User: A tyrosine on one strand of my target, a DNA binding protein from Bacillaceae, meets both chains of an antibody Fv. How does the rest of the interface look?

Target: MLCQRFIKDVPSYGKNSVPIGPYREVNGFPVKVKPGAQEKHIPNTPNYKQEIANGKNKSIFYGDNKTAQELLDKFAGRGATVTKNKERVDFGEPIGNYYDTVTGQYIETNRGMVHYGKDGAHIVPEKPSE

Starting Fv: VH: QVQLQESGPGLVKPSETLSLTCTVSGFSISRGEWHWVRQAPGKGLEWLGVIFKKGFTKYNTPFTSRLTISVDTSKNQFSLKLSSVTAADTAVYYCARTADNSLTHWGQGTLVTVSS VL: EIVLTQSPDFQSVTPKEKVTITCRASQSVKKNLHWYQQKPDQSPKLLIKHATELQSGIPSRFSGSGSGTDFTLTINSLEAEDAATYYCQQTFQYLFTFGQGTKLEIK

This is the structural model for those sequences.
Amino acid sequence: MLCQRFIKDVPSYGKNSVPIGPYREVNGFPVKVKPGAQEKHIPNTPNYKQEIANGKNKSIFYGDNKTAQELLDKFAGRGATVTKNKERVDFGEPIGNYYDTVTGQYIETNRGMVHYGKDGAHIVPEKPSE
Amino acid sequence: QVQLQESGPGLVKPSETLSLTCTVSGFSISRGEWHWVRQAPGKGLEWLGVIFKKGFTKYNTPFTSRLTISVDTSKNQFSLKLSSVTAADTAVYYCARTADNSLTHWGQGTLVTVSS
Amino acid sequence: EIVLTQSPDFQSVTPKEKVTITCRASQSVKKNLHWYQQKPDQSPKLLIKHATELQSGIPSRFSGSGSGTDFTLTINSLEAEDAATYYCQQTFQYLFTFGQGTKLEIK
Repeated sequence: MLCQRFIKDVPSYGKNSVPIGPYREVNGFPVKVKPGAQEKHIPNTPNYKQEIANGKNKSIFYGDNKTAQELLDKFAGRGATVTKNKERVDFGEPIGNYYDTVTGQYIETNRGMVHYGKDGAHIVPEKPSE
Repeated sequence: QVQLQESGPGLVKPSETLSLTCTVSGFSISRGEWHWVRQAPGKGLEWLGVIFKKGFTKYNTPFTSRLTISVDTSKNQFSLKLSSVTAADTAVYYCARTADNSLTHWGQGTLVTVSS
Repeated sequence: EIVLTQSPDFQSVTPKEKVTITCRASQSVKKNLHWYQQKPDQSPKLLIKHATELQSGIPSRFSGSGSGTDFTLTINSLEAEDAATYYCQQTFQYLFTFGQGTKLEIK
């Protein structure tokens, strides 16, 4: 059942959410954030800083791993399948700045590509729809 | 027309926290990305950081441990706090707005002197 | 970290001359380079965005060129009011790094 002193401060995935597995699945992949992969898109994290130091350009995700998990809980499996392990999702609100490799510019977007793997998933901001 | 105006103390003692506010008019702060840039006397421009929509921030590397940028949407303002200041932090501080990946709108700047 | 190096640091120029200022990036920034003008005791003003795009309201005597690592700001037929310090700035990786500045003075 629940713990008293933090019942009102239950994590963002709800008072009766299951924060520890088993996770629901999409195409056989667990719907759980892969923190290291997500963090490559979260400014001020060690993984993001390493990507920048290596000269890479990364789309910027608006949030932390908890935000990403909340978005996955609500939206994973409800988008358009691109490949067996990639799903395009419109989150209905701004989720980040997409890095456009053609122009080199950052563009705010409501859309993301969910990348699924056996160890978890992460959200990469994607080019906005017109 | 978007206008930005810096305000805050012009004199700060060493080791204390420098605190500035930028008031935005003519545009909702919740719809933009907002920057702080500074310029030491006789020197060039130095970018400090940006605050994105939803309050997430990105700081220039030398400032990550001392800098806090925050937004107050009810006052249409964003702010800068720089802790543990020294004489090297004496500068004109500018607030600015990004549009199209460039700094299109700038405040007047405010001089902050760090001195005993 | 990407470093921008401007040349020259300082130039004394005669009105109506053509002036060229360069900016070199330590690695490719594609076209993510912008130019600003700062007159004495004023805030910076955006002149050129994305290497070549003239900002609205800026006189057509200003132009920008380049991509990758080598960039140029050109002022055709300099006017007295163009006496200022000019900064290049890159936004690659969503970092906002400035060059050290080029000061133009009128002879």

Advisor: All structures and binding effects here come from prediction, not laboratory measurement. Binder residues carry HC or LC, for heavy or light chain, and are numbered sequentially along each. Unprefixed residues are the target's.

Your tyrosine, Y106, lies against HC N101 and LC Y94. CDR-H2 covers P43, I60 and Y62 and forms salt bridges with E93 and E108, while the LC makes several hydrogen bonds to the target's backbone. Each step modifies the template, the best design so far.

User: Do HC K54->Y and LC Q93->A give the target a stronger partner?

Advisor: No, a far weaker one is predicted. Tyrosine cannot keep the HC K54 salt bridge to E93, and alanine lacks the amide with which LC Q93 bonds to the I52 and K56 backbones. The variant has no reliable pose, and either loss could matter.

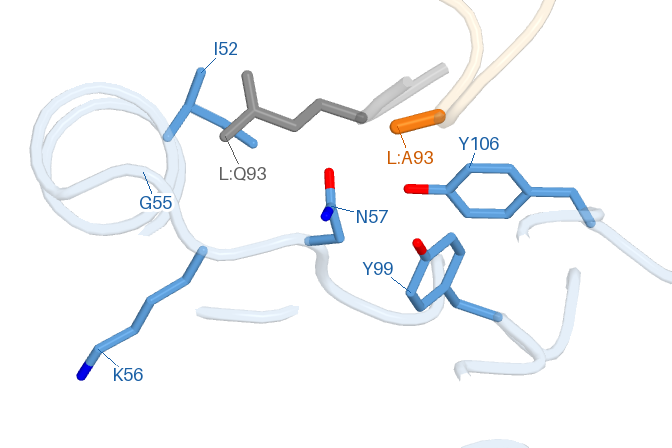
LC Q93->A, with the old side chain gray, the new one orange, and target residues including I52, K56 and N57 blue. Throughout, dashed lines are the polar contacts of just the one model drawn; the text counts only contacts that most of the models share.

User: Suppose HC T57->N and LC Q93->A are present. Is this a poorer binder?

Advisor: Yes, far poorer in the prediction, with no dependable placement. HC T57 bonds to N44 through its backbone, which asparagine retains, so suspicion falls on the recurring alanine.

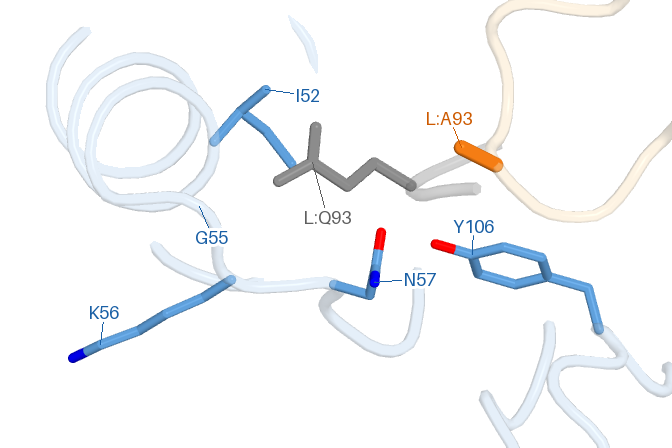
LC Q93->A beside target I52, K56 and N57.

User: Do HC F56->Y and LC Y94->H push affinity up or down?

Advisor: Predicted affinity goes sharply down. HC F56 rests on Y62 and G63, and LC Y94 on I60 and Y106. More polar rings may suit these patches poorly, though the new contacts are uncertain.

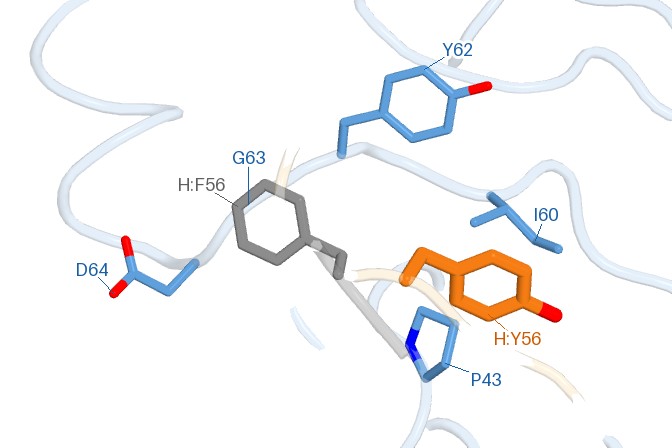
HC F56->Y near target P43, Y62 and G63.

User: Describe how the variant with LC K30->F and LC Q93->Y binds.

Advisor: It is modelled to bind much more weakly than the template, without a settled pose. Phenylalanine cannot replace the hydrogen bond from LC K30 to the T101 backbone, and tyrosine may be too bulky where LC Q93 fits against I52 and N57.

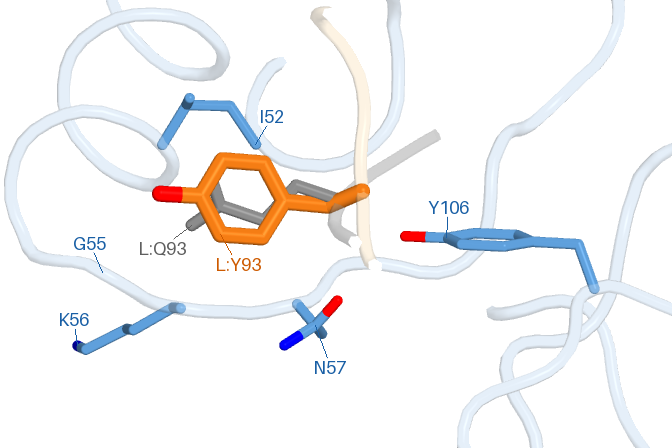
LC Q93->Y, overlaid on the template's pose, with target I52, K56 and N57.

User: Do LC K30->M and LC Y94->I tend to improve or spoil binding?

Advisor: They are expected to spoil it. Methionine also lacks a donor for the T101 backbone, and isoleucine removes the ring lying on I60 and Y106. With no trustworthy pose, both explanations are inferences.

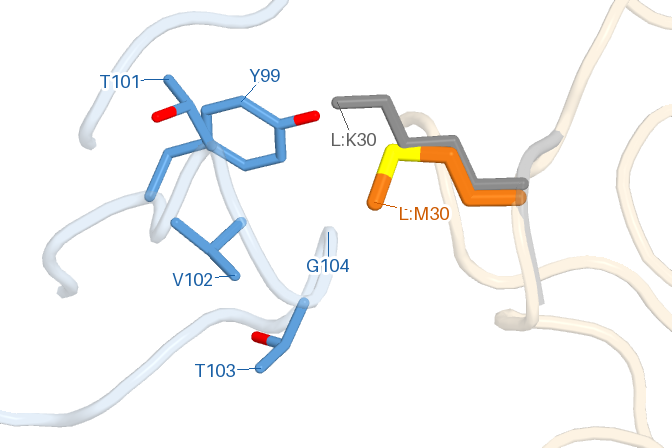
LC K30->M, overlaid on the template's pose, with target T101 and V102.

User: Is LC N32->R with LC L95->N predicted to be an improvement?

Advisor: No, a large setback, with the binding geometry unresolved. LC N32 sits against G104 and bonds to its backbone, where arginine may not fit. LC L95 only grazes I52, so its contacts explain little.

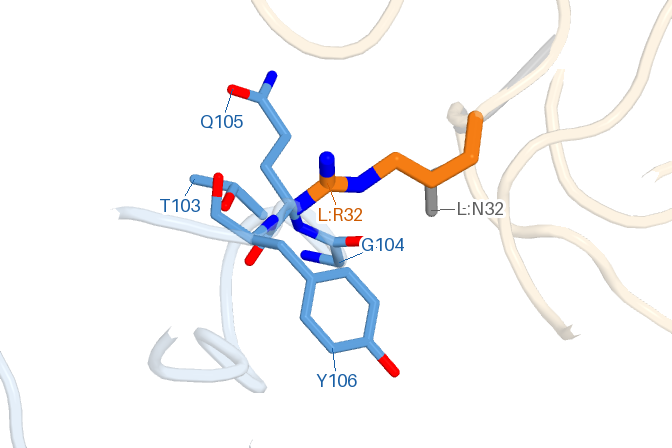
LC N32->R, overlaid on the template's pose, with target T103, G104 and Q105.

User: Do HC K58->L and HC Y59->T make a stronger partner?

Advisor: Yes, a stronger one by prediction, and both enter the template. Leucine keeps the lysine's packing on P43 but gives up its contacts with Y48. HC Y59 merely brushes N44, and the threonine has no consistent partner here.

Elsewhere, LC F92 gains contacts with Y99 and G104, and the LC N32 bond moves from G104 to T103, while some packing on I60 and Y106 disappears. The benefit may come from the whole interface resettling.

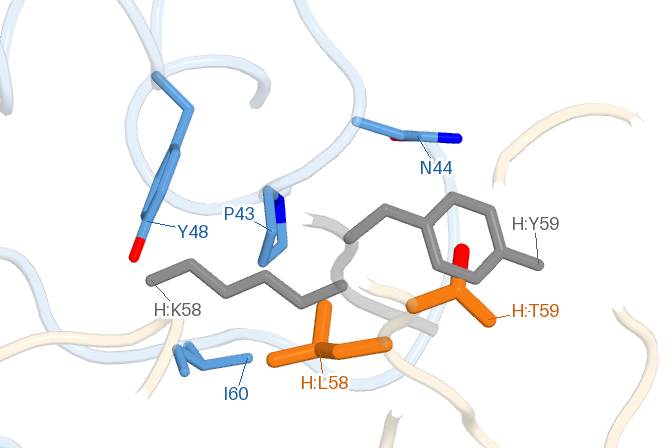
HC K58->L and HC Y59->T with target P43, N44 and Y48.

User: With HC F52->I and LC Y94->F, would the binder become poorer?

Advisor: Yes, much poorer as computed, and no clear pose emerges. Isoleucine removes the HC ring that lies on Y62 and N97. Phenylalanine removes only the hydroxyl of LC Y94, whose bond to Y106 uses its backbone, so the contacts suggest no obvious cost there.

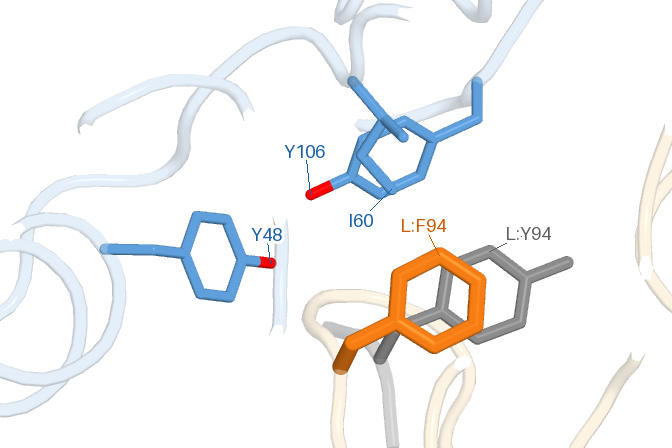
LC Y94->F among target Y48, I60 and Y106.

User: Which way do HC N101->V and LC Q93->W move affinity?

Advisor: Steeply down, the prediction says. HC N101 hydrogen-bonds to the Y106 backbone, and LC Q93 now to N57. Exchanging both amides for hydrophobic groups probably forfeits those bonds, although the variant cannot be placed reliably.

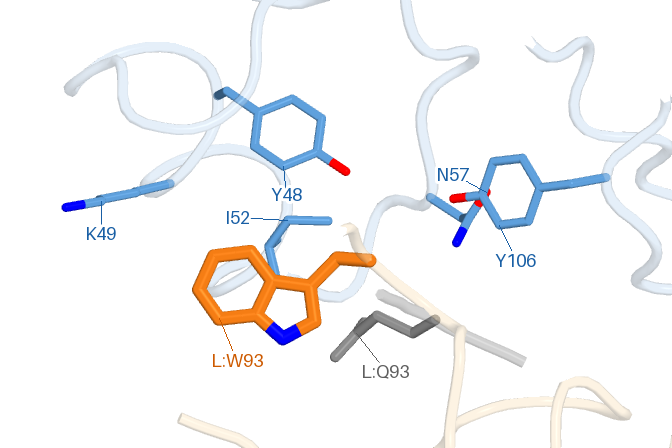
LC Q93->W near target I52 and N57.

User: How does HC E33->H with LC Y94->M compare with the template?

Advisor: It binds more weakly in the model. Histidine trades a hydrogen bond to N97 for one to E108 and removes a negative charge near that glutamate, which looks favorable. Methionine keeps the contacts with I60 and Y106, while LC F92 loses its bond to Y99. A flexible chain may pack less well than a ring, but the contacts do not clearly explain the decline.

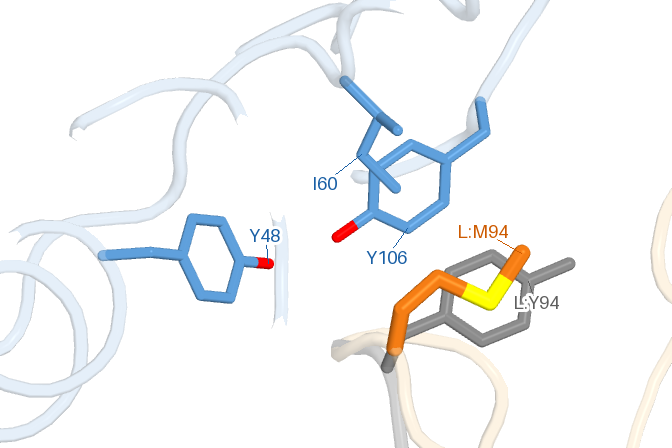
LC Y94->M among target Y48, I60 and Y106.

User: Would HC G32->S and HC F56->V improve binding or spoil it?

Advisor: They are predicted to improve it, and both join the template. Valine still covers P43, Y62 and G63 but leaves I60. HC F52 now reaches I60 and P43, and HC K53 shifts from P94 to Y62, although LC H50 stops packing against Q105.

The smaller side chain may let CDR-H2 sit more snugly. Neither residue at HC 32 touches the target steadily, so any help from serine is probably indirect.

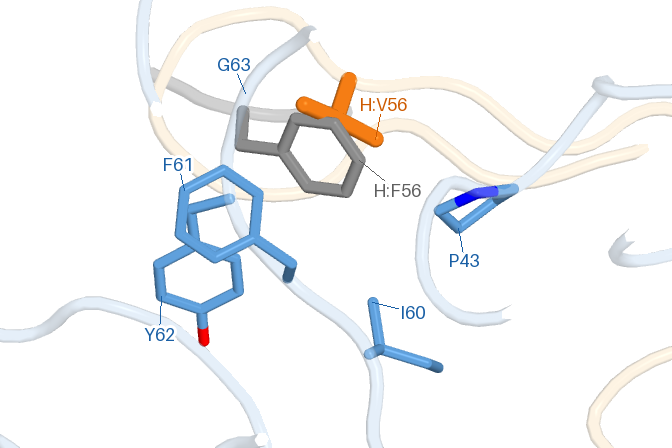
HC F56->V with target P43, I60, Y62 and G63.

User: Are HC T59->R and LC Q93->F an improvement on that template?

Advisor: No, the prediction is far worse and gives no firm pose. HC T59 now hydrogen-bonds to N44 and K49, an arrangement that a long cation could disturb, especially beside a lysine. Phenylalanine cannot reproduce the LC Q93 bond to N57.

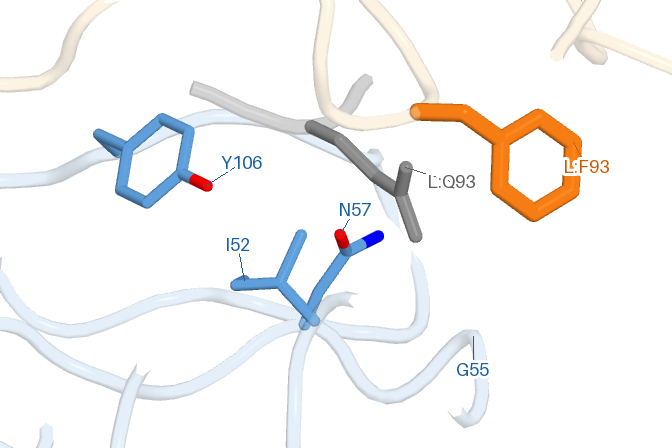
LC Q93->F near target I52 and N57.

User: Do LC K30->W and LC Y94->F give the target a stronger partner?

Advisor: No, a much weaker one as modelled. Tryptophan leans on V102 and T103 but loses the lysine's bonds to the T101 and V102 backbones. Phenylalanine keeps Y106 and loses I60. The added packing apparently cannot cover these losses.

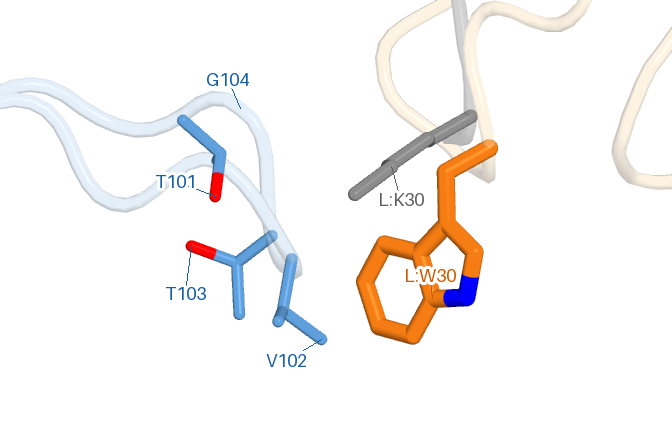
LC K30->W beside target T101, V102 and T103.

User: Suppose the substitutions are HC F52->Y and LC Q93->H. Is binding poorer?

Advisor: Yes, predicted binding is far poorer. Tyrosine holds I60 and Y62 but loses P43, histidine preserves the bond to N57, and framework residue HC T64 loses its bond to K49. Such modest changes do not fully account for the drop.

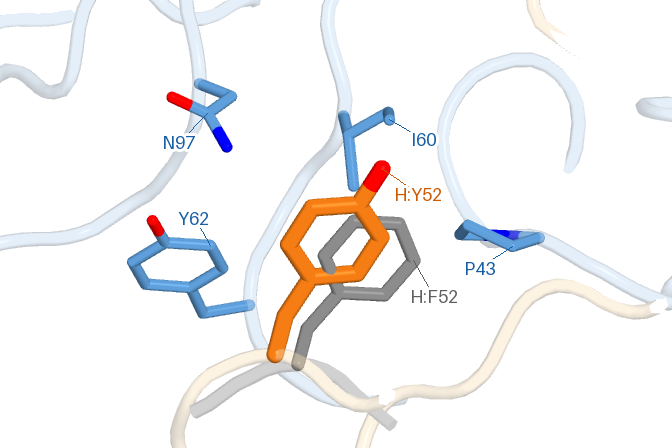
HC F52->Y with target P43, I60 and Y62.

User: Do HC K54->R and LC Y94->W push affinity up or down?

Advisor: Up, by prediction, so both pass into the template. Arginine keeps the E93 salt bridge and Y62 packing while adding hydrogen bonds to the Y62 and P94 backbones. Tryptophan retains I60 and Y106 and both touches and hydrogen-bonds to N97. HC E33 loses its own bond to N97, and LC Q93 gains packing on I52.

Each substitution preserves an existing role and extends it, so either could supply the gain.

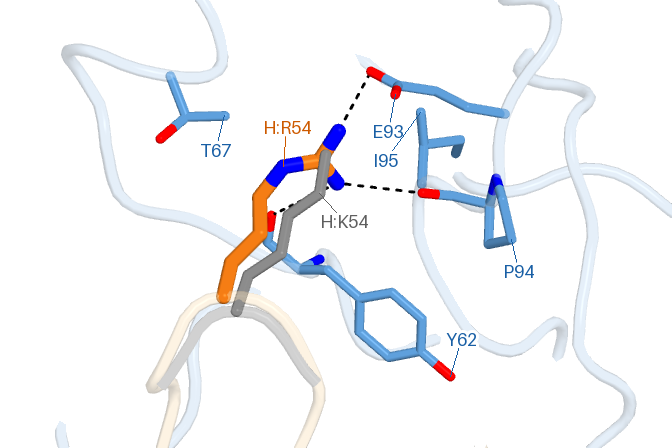
HC K54->R with target Y62, E93 and P94.

User: Describe binding with HC E33->D and LC K30->Y.

Advisor: It is computed to be much weaker than the template's, with no convincing pose. Aspartate retains the negative charge that HC E33 holds near E108, and tyrosine probably cannot match the lysine's bonds to the T101 and V102 backbones.

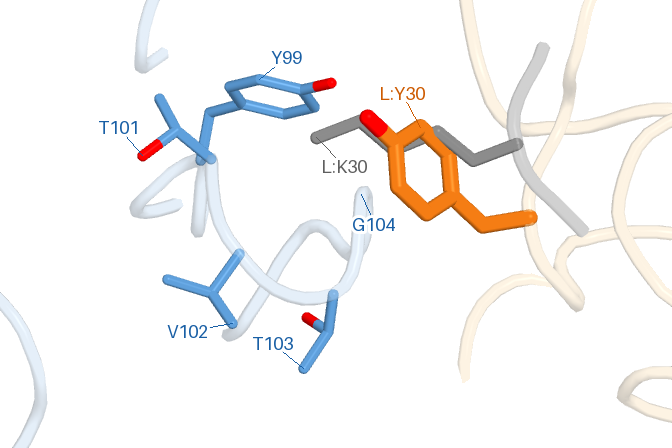
LC K30->Y beside target T101, V102 and T103.

User: Which design ranks highest overall?

Advisor: The one carrying HC G32->S, HC K54->R, HC F56->V, HC K58->L, HC Y59->T and LC Y94->W. It is predicted to bind far better than the start, with a confidently modelled interface.

Its sequence: VH: QVQLQESGPGLVKPSETLSLTCTVSGFSISRSEWHWVRQAPGKGLEWLGVIFKRGVTLTNTPFTSRLTISVDTSKNQFSLKLSSVTAADTAVYYCARTADNSLTHWGQGTLVTVSS VL: EIVLTQSPDFQSVTPKEKVTITCRASQSVKKNLHWYQQKPDQSPKLLIKHATELQSGIPSRFSGSGSGTDFTLTINSLEAEDAATYYCQQTFQWLFTFGQGTKLEIK

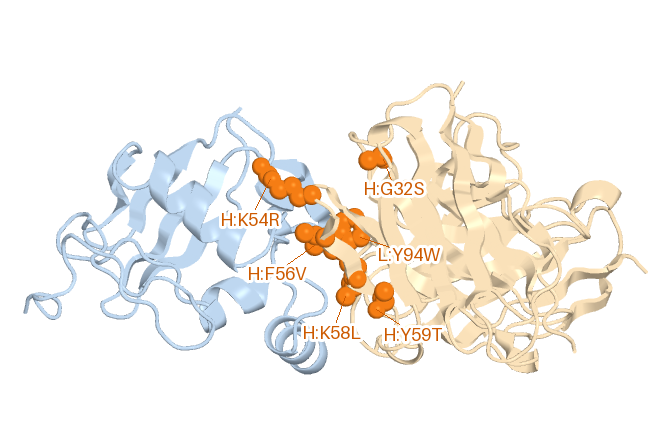
The whole final complex, with the target pale blue, the binder pale orange and side chains that differ from the start as orange spheres.

User: What does this target want from a binder?

Advisor: The substitutions all come in pairs, so preferences at single positions are inferred. In CDR-H2, the predictions favor hydrophobic cover for P43, I60 and Y62, with phenylalanine at HC 52 and compact aliphatic residues at HC 56 and HC 58. They also favor threonine at HC 59, beside N44, and positive charges facing E108 and E93, supplied by HC K53 and HC R54.

Around Y106, they favor a large ring with a hydrogen-bond donor at LC 94, where tryptophan spans I60, N97 and Y106. Polar side chains at LC K30, LC N32, LC Q93 and HC N101 reach the target's backbone and appear worth keeping.

The predictions argue most consistently against hydrophobic or aromatic replacements for LC K30, alanine or rings in place of LC Q93, and anything smaller than tyrosine at LC 94.